# Side-chain changes in a minibinder against a DeoR family regulator

The target was a DeoR family transcriptional regulator from Lactobacillaceae.

Target sequence: MKAIGIQHRRERILTLLEQQSPLAVSNLVQTLGVSDETVRHDLAILAKQGIVAKRYGQAELLPTATLPPVAARETTESEAKQAIAQAALALITPQMHTIGLDQGSTTALVAQGLSQFHEKTIVTRSLLSLIALKDGDNAFYTPGGYYNVDDMAFQNQNRDAMSDLQLDISFFGSSGVKNRQGTCSSSFTDAEAKQQMHQQSTLTVALLDHTKFEQTSLIAVTPFDQFDYLITDAQTDSTTLAELRQLTHVIVTKSEA

Starting minibinder: SDYITVSFRVRKTRFIFVFEFREDAENFARAVRELFAKKPKEDDDTKFIFELLSKFTKQLRKQ

Modelled complex:
């Protein structure tokens, strides 16, 4: 309850800064209805995370806090992502009817492969996964309402509609996880969506190519030991693999063709 | 729960959008009908789906 309230307050700060940046601390205090010390504490945490800068009584949203566009990330390490997506598809059994797909380029490649399946229900908020059109007789369920350009993903205002869904297996991407013990995001909205889908899923699979272990992200989402599987490509170094195997069941893809 | 769906098909794939609010669902359904009525002879489904999905949500960010 208290932790949820703190997360909600910090998300409100970021929303206000997205509308107007820089923004005076006094305006944040007035708008949020909390003490100056509370706002300054939240800003200090966000600044330590590299999301905002504090300058002369103002807060400014830093450009480096935003992820690159998902489309640009889609072209990075395409061969590794293809191998991971193929390994992910192999985990789907005929008895699994409901499939969750996180936002991101690797999960979009999973969506592309689902064209070989029929009568599956895919739940995703990802535009890239929805664009992966196929001839299969499948259905895509997506929240309507808002579209988040940075995540290239749809969301409901309250997310209650999608929270009742039961998923047989779900596939999760991540931003960089260097010096982290789980999947990560640089967006609080995306982090919350990942956590919700994880809670709805019988089997959970993390999809991380080798480059994710060399990059750092701000928001910890789901510990690695809370995933049933983690799929990574053959370029992930052996020290990293040994550490991951202490936490979860690691699947390493075969070398590229 | 009292959620409203708007569904449509592109090729063999069915898309089902789940809305919290009737006005949003009605606006989206209207936009879907209009876009299908204007669909070009060229079958660029990727561009068509992108335009449909990005244009008719309640809140869009400038790219």
């Amino acid at each position: 309850m208290k932790a949820i309230g703190i997360q909600h307050r910090r998300e409100r700060i970021l929303t206000l800064l997205e509308q107007q940046s820089p923004l005076a601390v006094s305006n944040l205090v007035q708008t949020l209805g909390v003490s100056d010390e509370t706002v300054r504490h939240d800003l200090a945490i966000l600044a330590k995370q590299g999301i905002v800068a504090k300058r002369y009584g103002q807060a400014e949203l830093l450009p480096t806090a935003t992820l690159p566009p998902v489309a640009a990330r889609e072209t990075t390490e395409s061969e590794a992502k293809q191998a991971i997506a193929q390994a992910a598809l192999a985990l789907i059994t005929p008895q699994m009817h409901t499939i969750g797909l996180d936002q991101g380029s690797t999960t979009a490649l999973v969506a592309q492969g689902l064209s070989q399946f029929h009568e599956k229900t895919i739940v995703t908020r990802s535009l890239l996964s929805l664009i992966a059109l196929k001839d299969g007789d499948n259905a895509f369920y997506t929240p309507g309402g808002y579209y988040n350009v940075d995540d290239m993903a749809f969301q409901n205002q309250n997310r209650d509609a999608m929270s009742d869904l039961q998923l047989d297996i779900s596939f999760f991407g991540s931003s960089g996880v260097k010096n982290r013990q789980g999947t990560c995001s640089s967006s609080f909205t995306d982090a919350e969506a990942k956590q919700q889908m994880h809670q709805q899923s019988t089997l959970t699979v993390a999809l991380l190519d080798h480059t994710k272990f060399e990059q750092t992200s701000l928001i910890a989402v789901t510990p690695f030991d809370q995933f049933d599987y983690l799929i990574t490509d053959a370029q992930t170094d052996s020290t990293t693999l040994a550490e991951l195997r202490q936490l979860t069941h690691v699947i390493v893809t075969k070398s590229e063709a | 729960s009292d959620y409203i769906t708007v569904s449509f098909r592109v090729r063999k794939t069915r898309f089902i959008f789940v809305f919290e609010f009737r006005e949003d669902a009605e606006n989206f359904a209207r936009a879907v009908r209009e876009l299908f009525a204007k669909k070009p002879k060229e079958d660029d489904d990727t561009k068509f789906i992108f335009e449909l999905l990005s244009k008719f949500t309640k809140q869009l960010r400038k790219q």

All structures, and all gains, losses and ties in binding, were computational estimates rather than measurements.

## The binder's second strand and second helix

Given F17N, the design was expected to fall far short of the starting binder. Phe17, in the binder's second strand, had rested against target Thr142, whereas the asparagine design could not be placed reliably on the target. A small polar side chain probably could not replace the ring's hydrophobic bulk, either at the interface or within the binder's fold.

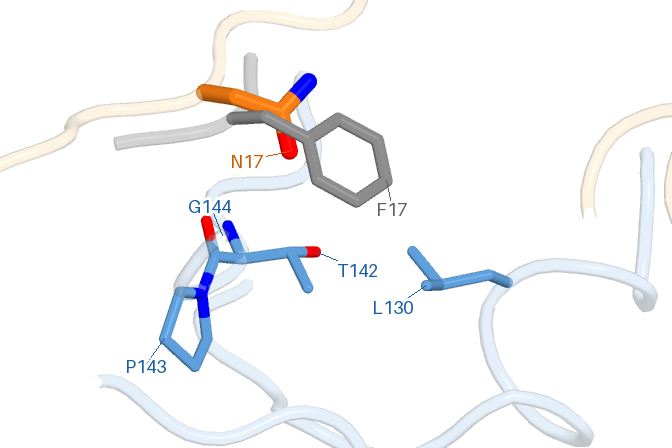
F17N superimposed on the earlier pose near target Leu130, Thr142, Pro143 and Gly144, with the old side chain gray, the new one orange and target residues blue. In every panel, a dashed line is a polar contact in that particular model; the text counts only contacts that most of the models share.

For L53Y, the prediction was no real difference from the best design so far, still the starting binder. Leu53, in the binder's second helix, lay against target Leu127, Leu130 and Phe154. Tyrosine kept Leu127 and exchanged the other two for Tyr147, while binder Phe17 reached target Phe154, possibly compensating.

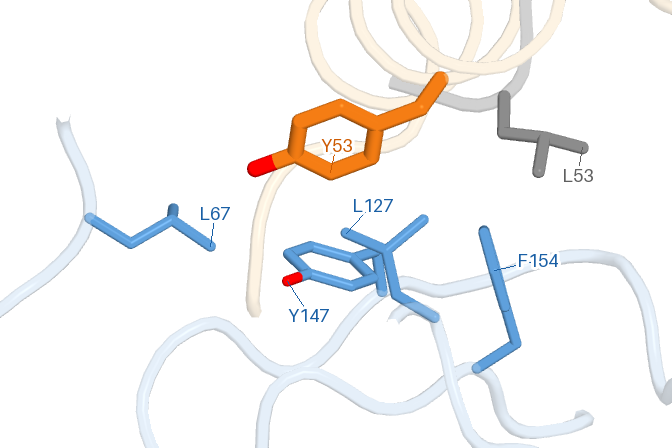
L53Y with target Leu67, Leu127, Tyr147 and Phe154.

L53S was also predicted to be affinity-neutral. Serine touched only target Tyr147, but binder Phe17 and Ile49 picked up target Phe154 and Leu130, respectively. Neighbouring side chains thus seemed able to cover this hydrophobic patch whether residue 53 grew or shrank.

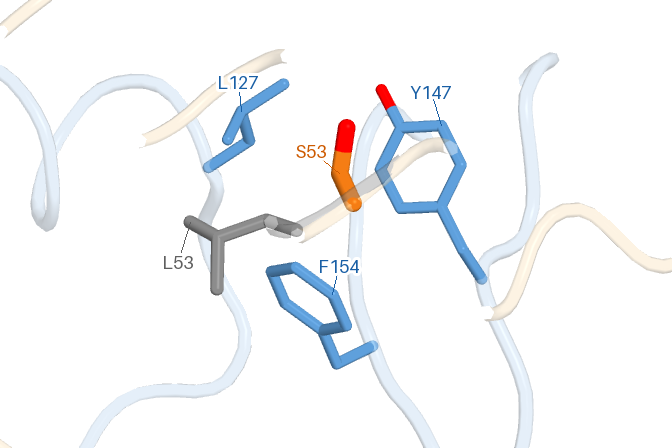
L53S with target Leu127, Tyr147 and Phe154.

In the model, F19Y left the binder no better or worse at binding. This strand residue kept its contact with target Gly144 and added Gly145. Glycines leave backbone exposed for a flat ring to lie against, and either ring appeared to serve.

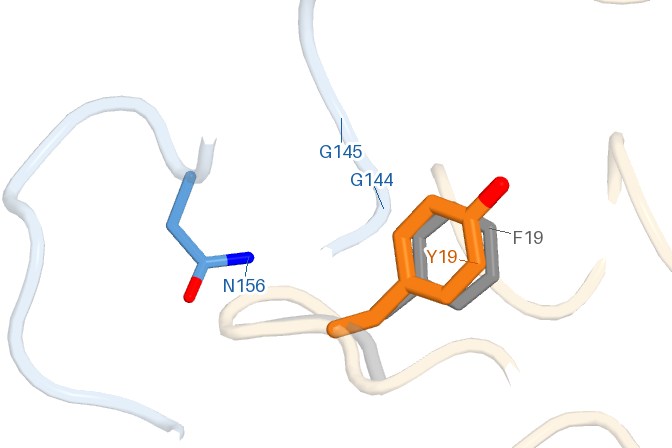
F19Y with target Gly144, Gly145 and Asn156.

## The binder's C-terminal end and strand pairing

With R61K, the design was expected to equal the best design so far. Arg61, near the end of the binder's second helix, had formed a salt bridge with target Glu18, while lysine found no lasting partner. The bridge had also vanished in the three preceding ties, suggesting that it contributed little.

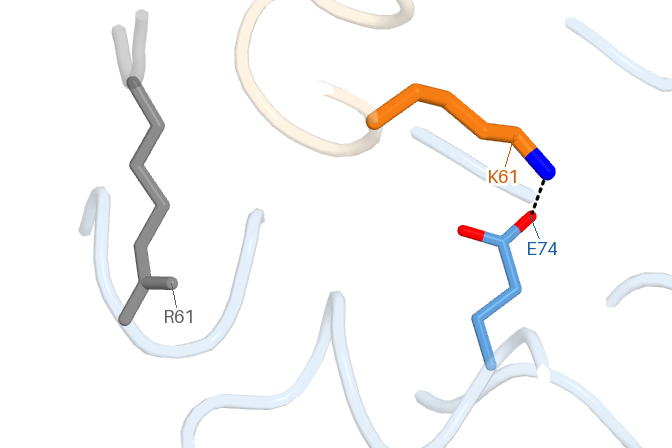
R61K with target Glu74.

The call for I16V+V18I was no difference in predicted binding. Binder Val16 lost target Ala139 but kept Tyr141, and binder Ile18 added Tyr141 and Ala161 to an existing contact with Met162. Their backbones still hydrogen-bonded to target Phe140, Thr142, Gly144 and Asn156. Valine and isoleucine both favor strands, which probably preserved this pairing.

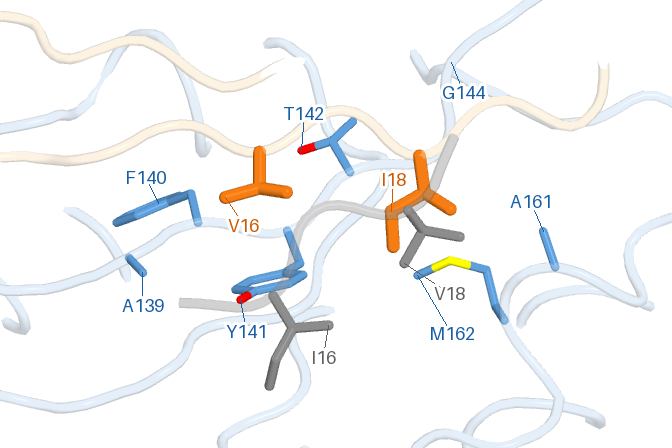
I16V+V18I with target Ala139, Phe140, Tyr141, Thr142, Gly144, Ala161 and Met162.

Q63I was classed as neutral for predicted affinity. The binder's terminal glutamine had no steady partner, and isoleucine reached target Tyr146. A contact from a presumably mobile chain end seemed to add little.

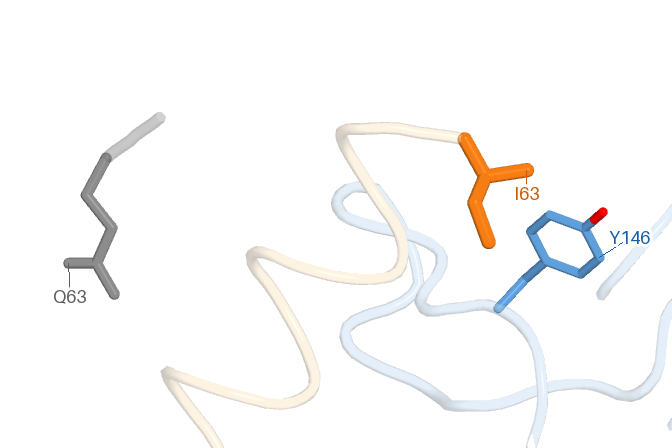
Q63I with target Tyr146.

## The binder's first helix

In the model, L35E bound better than the starting binder, and it became the best design so far. Neither leucine nor glutamate at this position in the first helix made steady contact with the target. Binder Phe17 gained target Phe154 and the salt bridge to target Glu18 was lost, but both shifts had also occurred in ties. The contacts therefore did not explain the gain.

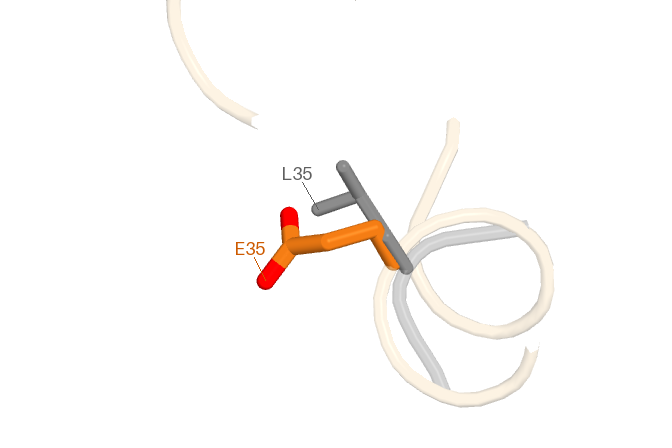
L35E, with no target residue close enough to be drawn.

## Along the binder's second helix

Given F50K, the design was expected to match the best design so far, which now carried L35E. Binder Phe50 had touched target Leu62, Pro63 and Ile131. Lysine retained only Ile131, perhaps through the aliphatic part of its side chain, so the ring's wider reach appeared dispensable.

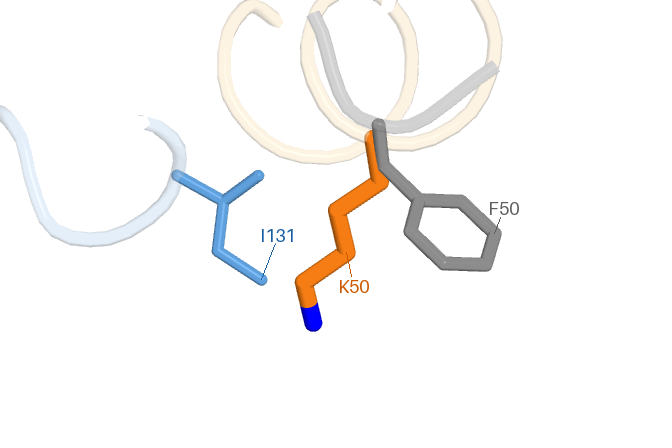
F50K with target Ile131.

For L60S+R61V, the prediction was weaker binding. Binder Leu60 had covered target Gly145, Tyr146, Tyr147 and Phe154, whereas serine only grazed Tyr147. Valine at 61 lost arginine's contact with target Tyr146, and new contacts from binder Thr46 to target Ile131 and Lys134 evidently did not compensate. Uncovering the aromatic patch was a plausible cause, as was the modest helix propensity of both new residues, but neither change was tried alone.

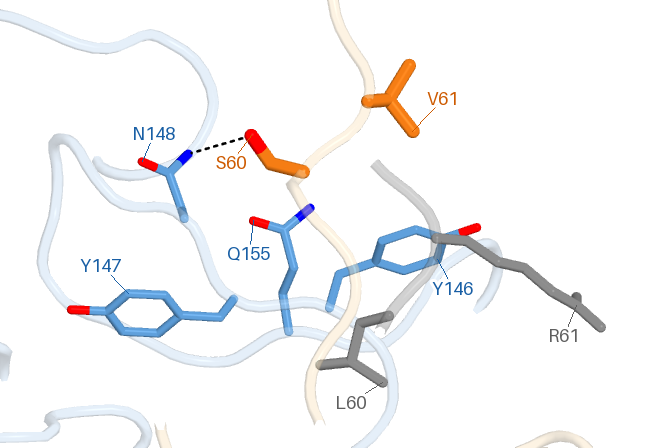
L60S+R61V with target Tyr146, Tyr147, Asn148 and Gln155.

I49M was predicted to be affinity-neutral. Binder Ile49 had rested on target Ile131, and the more flexible methionine only brushed Leu130 and Ile131. Meanwhile, binder Thr13 gained a backbone hydrogen bond with target Gly136, possibly offsetting the looser fit.

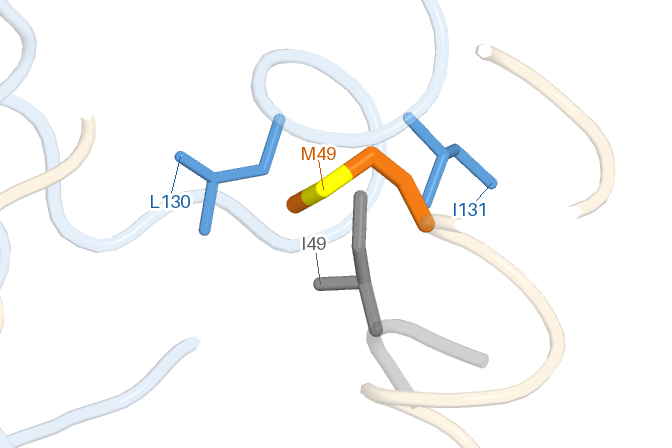
I49M with target Leu130 and Ile131.

In the model, L60A+R61N bound about as well as the best design so far. Binder Ala60 kept only target Tyr146, but binder Asn61 lay against target Tyr147 and hydrogen-bonded to its backbone. Leucine was thus not essential at 60. Unlike the serine and valine pair, this pair still engaged both tyrosines, which may explain the difference.

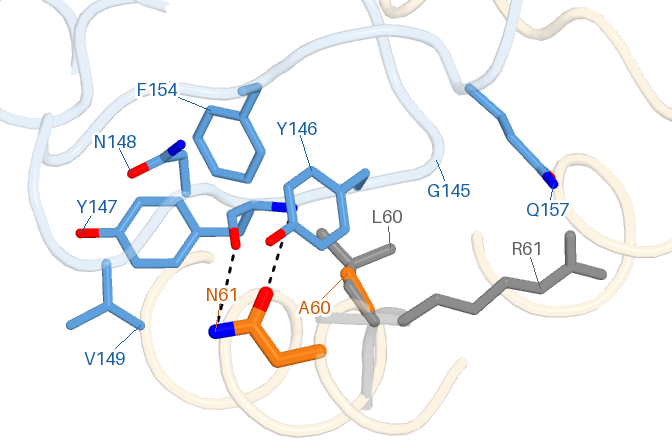
L60A+R61N with target Gly145, Tyr146, Tyr147, Asn148, Val149, Phe154 and Gln157.

With F50V, the design was expected to equal the best design so far. Valine kept target Leu62 and Ile131 and traded Pro63 for Leu67. As with lysine, this helix position did not seem to need an aromatic ring.

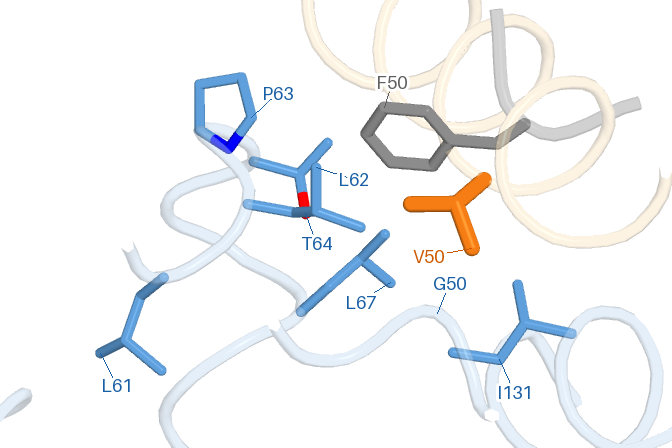
F50V with target Leu61, Leu62, Pro63, Leu67 and Ile131.

## The loop after the binder's strand, and the helix face

The call for E20K+F50I was far weaker predicted binding. Glu20, in the binder loop after the strand, had contacted target Asn156, Gln157 and Asn158 and hydrogen-bonded to the backbone of residues 157 to 159. Lysine, which cannot accept such bonds through its side chain, merely grazed target Ala161. Binder Ile50 kept only target Ile131. Since position 50 had tolerated lysine and valine, E20K was the likelier cause, although it was not isolated.

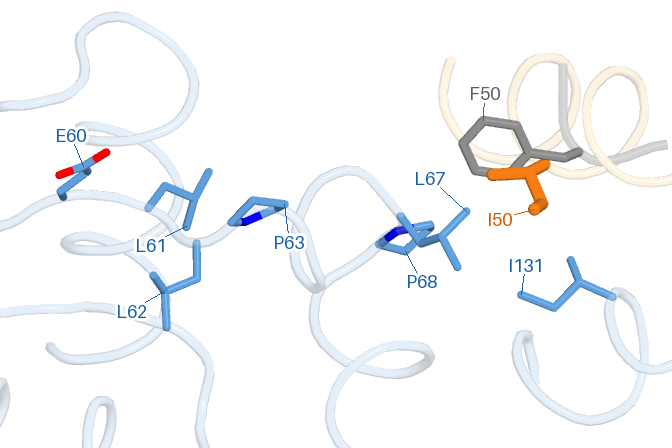
F50I with target Leu61, Leu62, Pro63, Leu67 and Ile131.

T57I was predicted to enhance affinity and joined L35E in the best design so far. Thr57, in the binder's second helix, had touched target Tyr147 and Phe154. Isoleucine kept both and also reached Leu127. Replacing a hydroxyl with extra hydrocarbon probably suited this nonpolar patch.

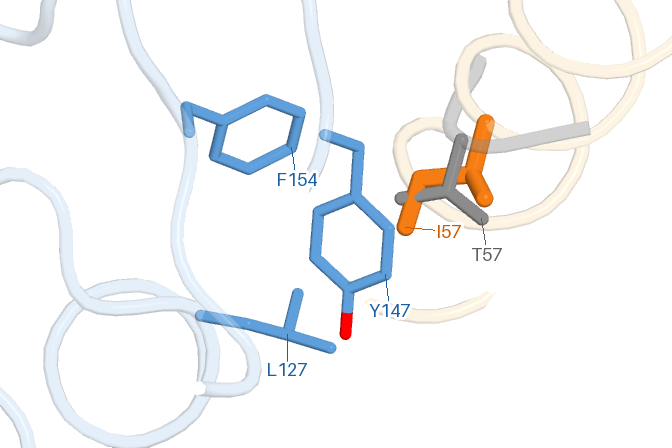
T57I with target Leu127, Tyr147 and Phe154.

In the model, R14Y+E20N bound less well than the best design so far. At binder strand position 14, tyrosine preserved arginine's contact with target Ala139 and its backbone bonds to Asn138 and Phe140. The shorter, uncharged binder Asn20 touched only target Asn156 and lost glutamate's hydrogen bonds to the Gln157 and Asn158 backbone. This again implicated position 20 without isolating it.

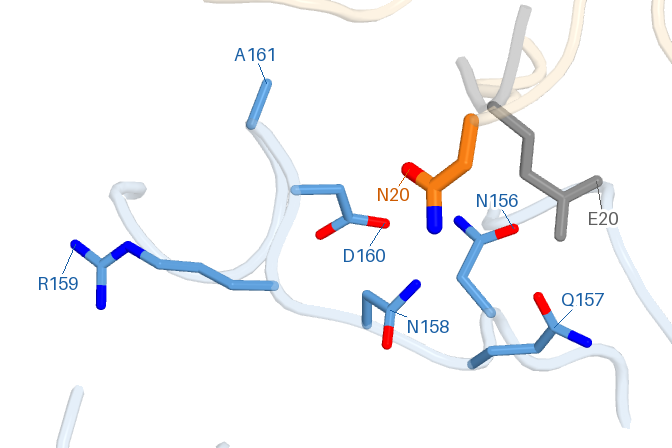
E20N with target Asn156, Gln157, Asn158, Arg159, Asp160 and Ala161.

Given I49M+F56Y, the design was expected to surpass the best design so far, and both changes were kept. In the binder's second helix, Met49 gave up isoleucine's contact with target Leu133 and lightly touched Leu130 and Ile131. Binder Tyr56 kept phenylalanine's contact with target Phe154 and added a hydrogen bond to the Gly145 backbone, while binder Lys12 shifted from target Asp137 to Asp135 and Gly136. I49M alone had tied on an earlier background, so the new hydroxyl was the likelier contributor, but F56Y was never tried separately.

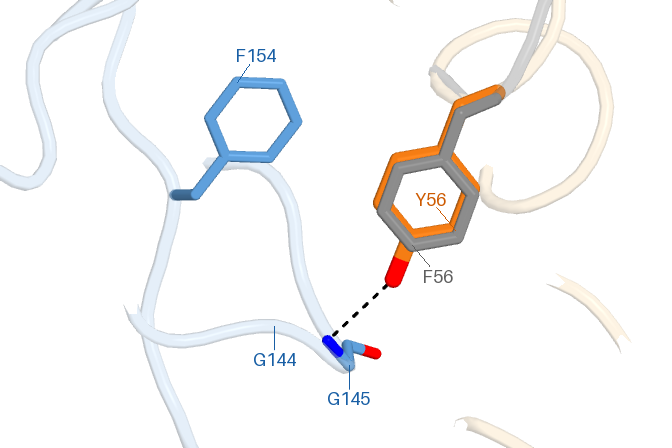
F56Y with target Gly144, Gly145 and Phe154.

## The interface as a whole

The best design overall carried L35E+I49M+F56Y+T57I. It had a confidently modelled interface and was predicted to bind far better than the starting binder.

Final sequence: SDYITVSFRVRKTRFIFVFEFREDAENFARAVREEFAKKPKEDDDTKFMFELLSKYIKQLRKQ

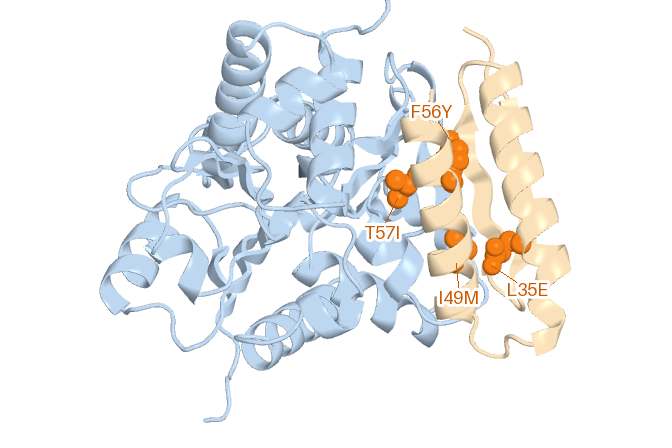
The final complex, with the target pale blue, the binder pale orange and side chains that differ from the start as orange spheres.

The predictions favored a binder strand whose residues 14, 16 and 18 paired through their backbones with the target stretch from Asn138 to Gly144. Valine or isoleucine served at 16 and 18, phenylalanine at 17, and either phenylalanine or tyrosine at 19. Just beyond the strand, they favored glutamate at binder position 20, bonded to the target backbone at Gln157 and Asn158.

On the binder's second helix, they favored nonpolar cover for target Leu127, Tyr147 and Phe154, notably isoleucine at 57. Tyrosine at 56, reaching the target Gly145 backbone, was favored in combination with methionine at 49. Binder positions 50, 53 and 63 were permissive, the salt bridge from 61 was dispensable, and glutamate was preferred at 35 for reasons the contacts did not reveal. The predictions argued against asparagine at binder position 17 and, on the evidence of paired changes, against replacing Glu20 or shrinking 60 and 61 so that both lost their hold on target Tyr146 and Tyr147.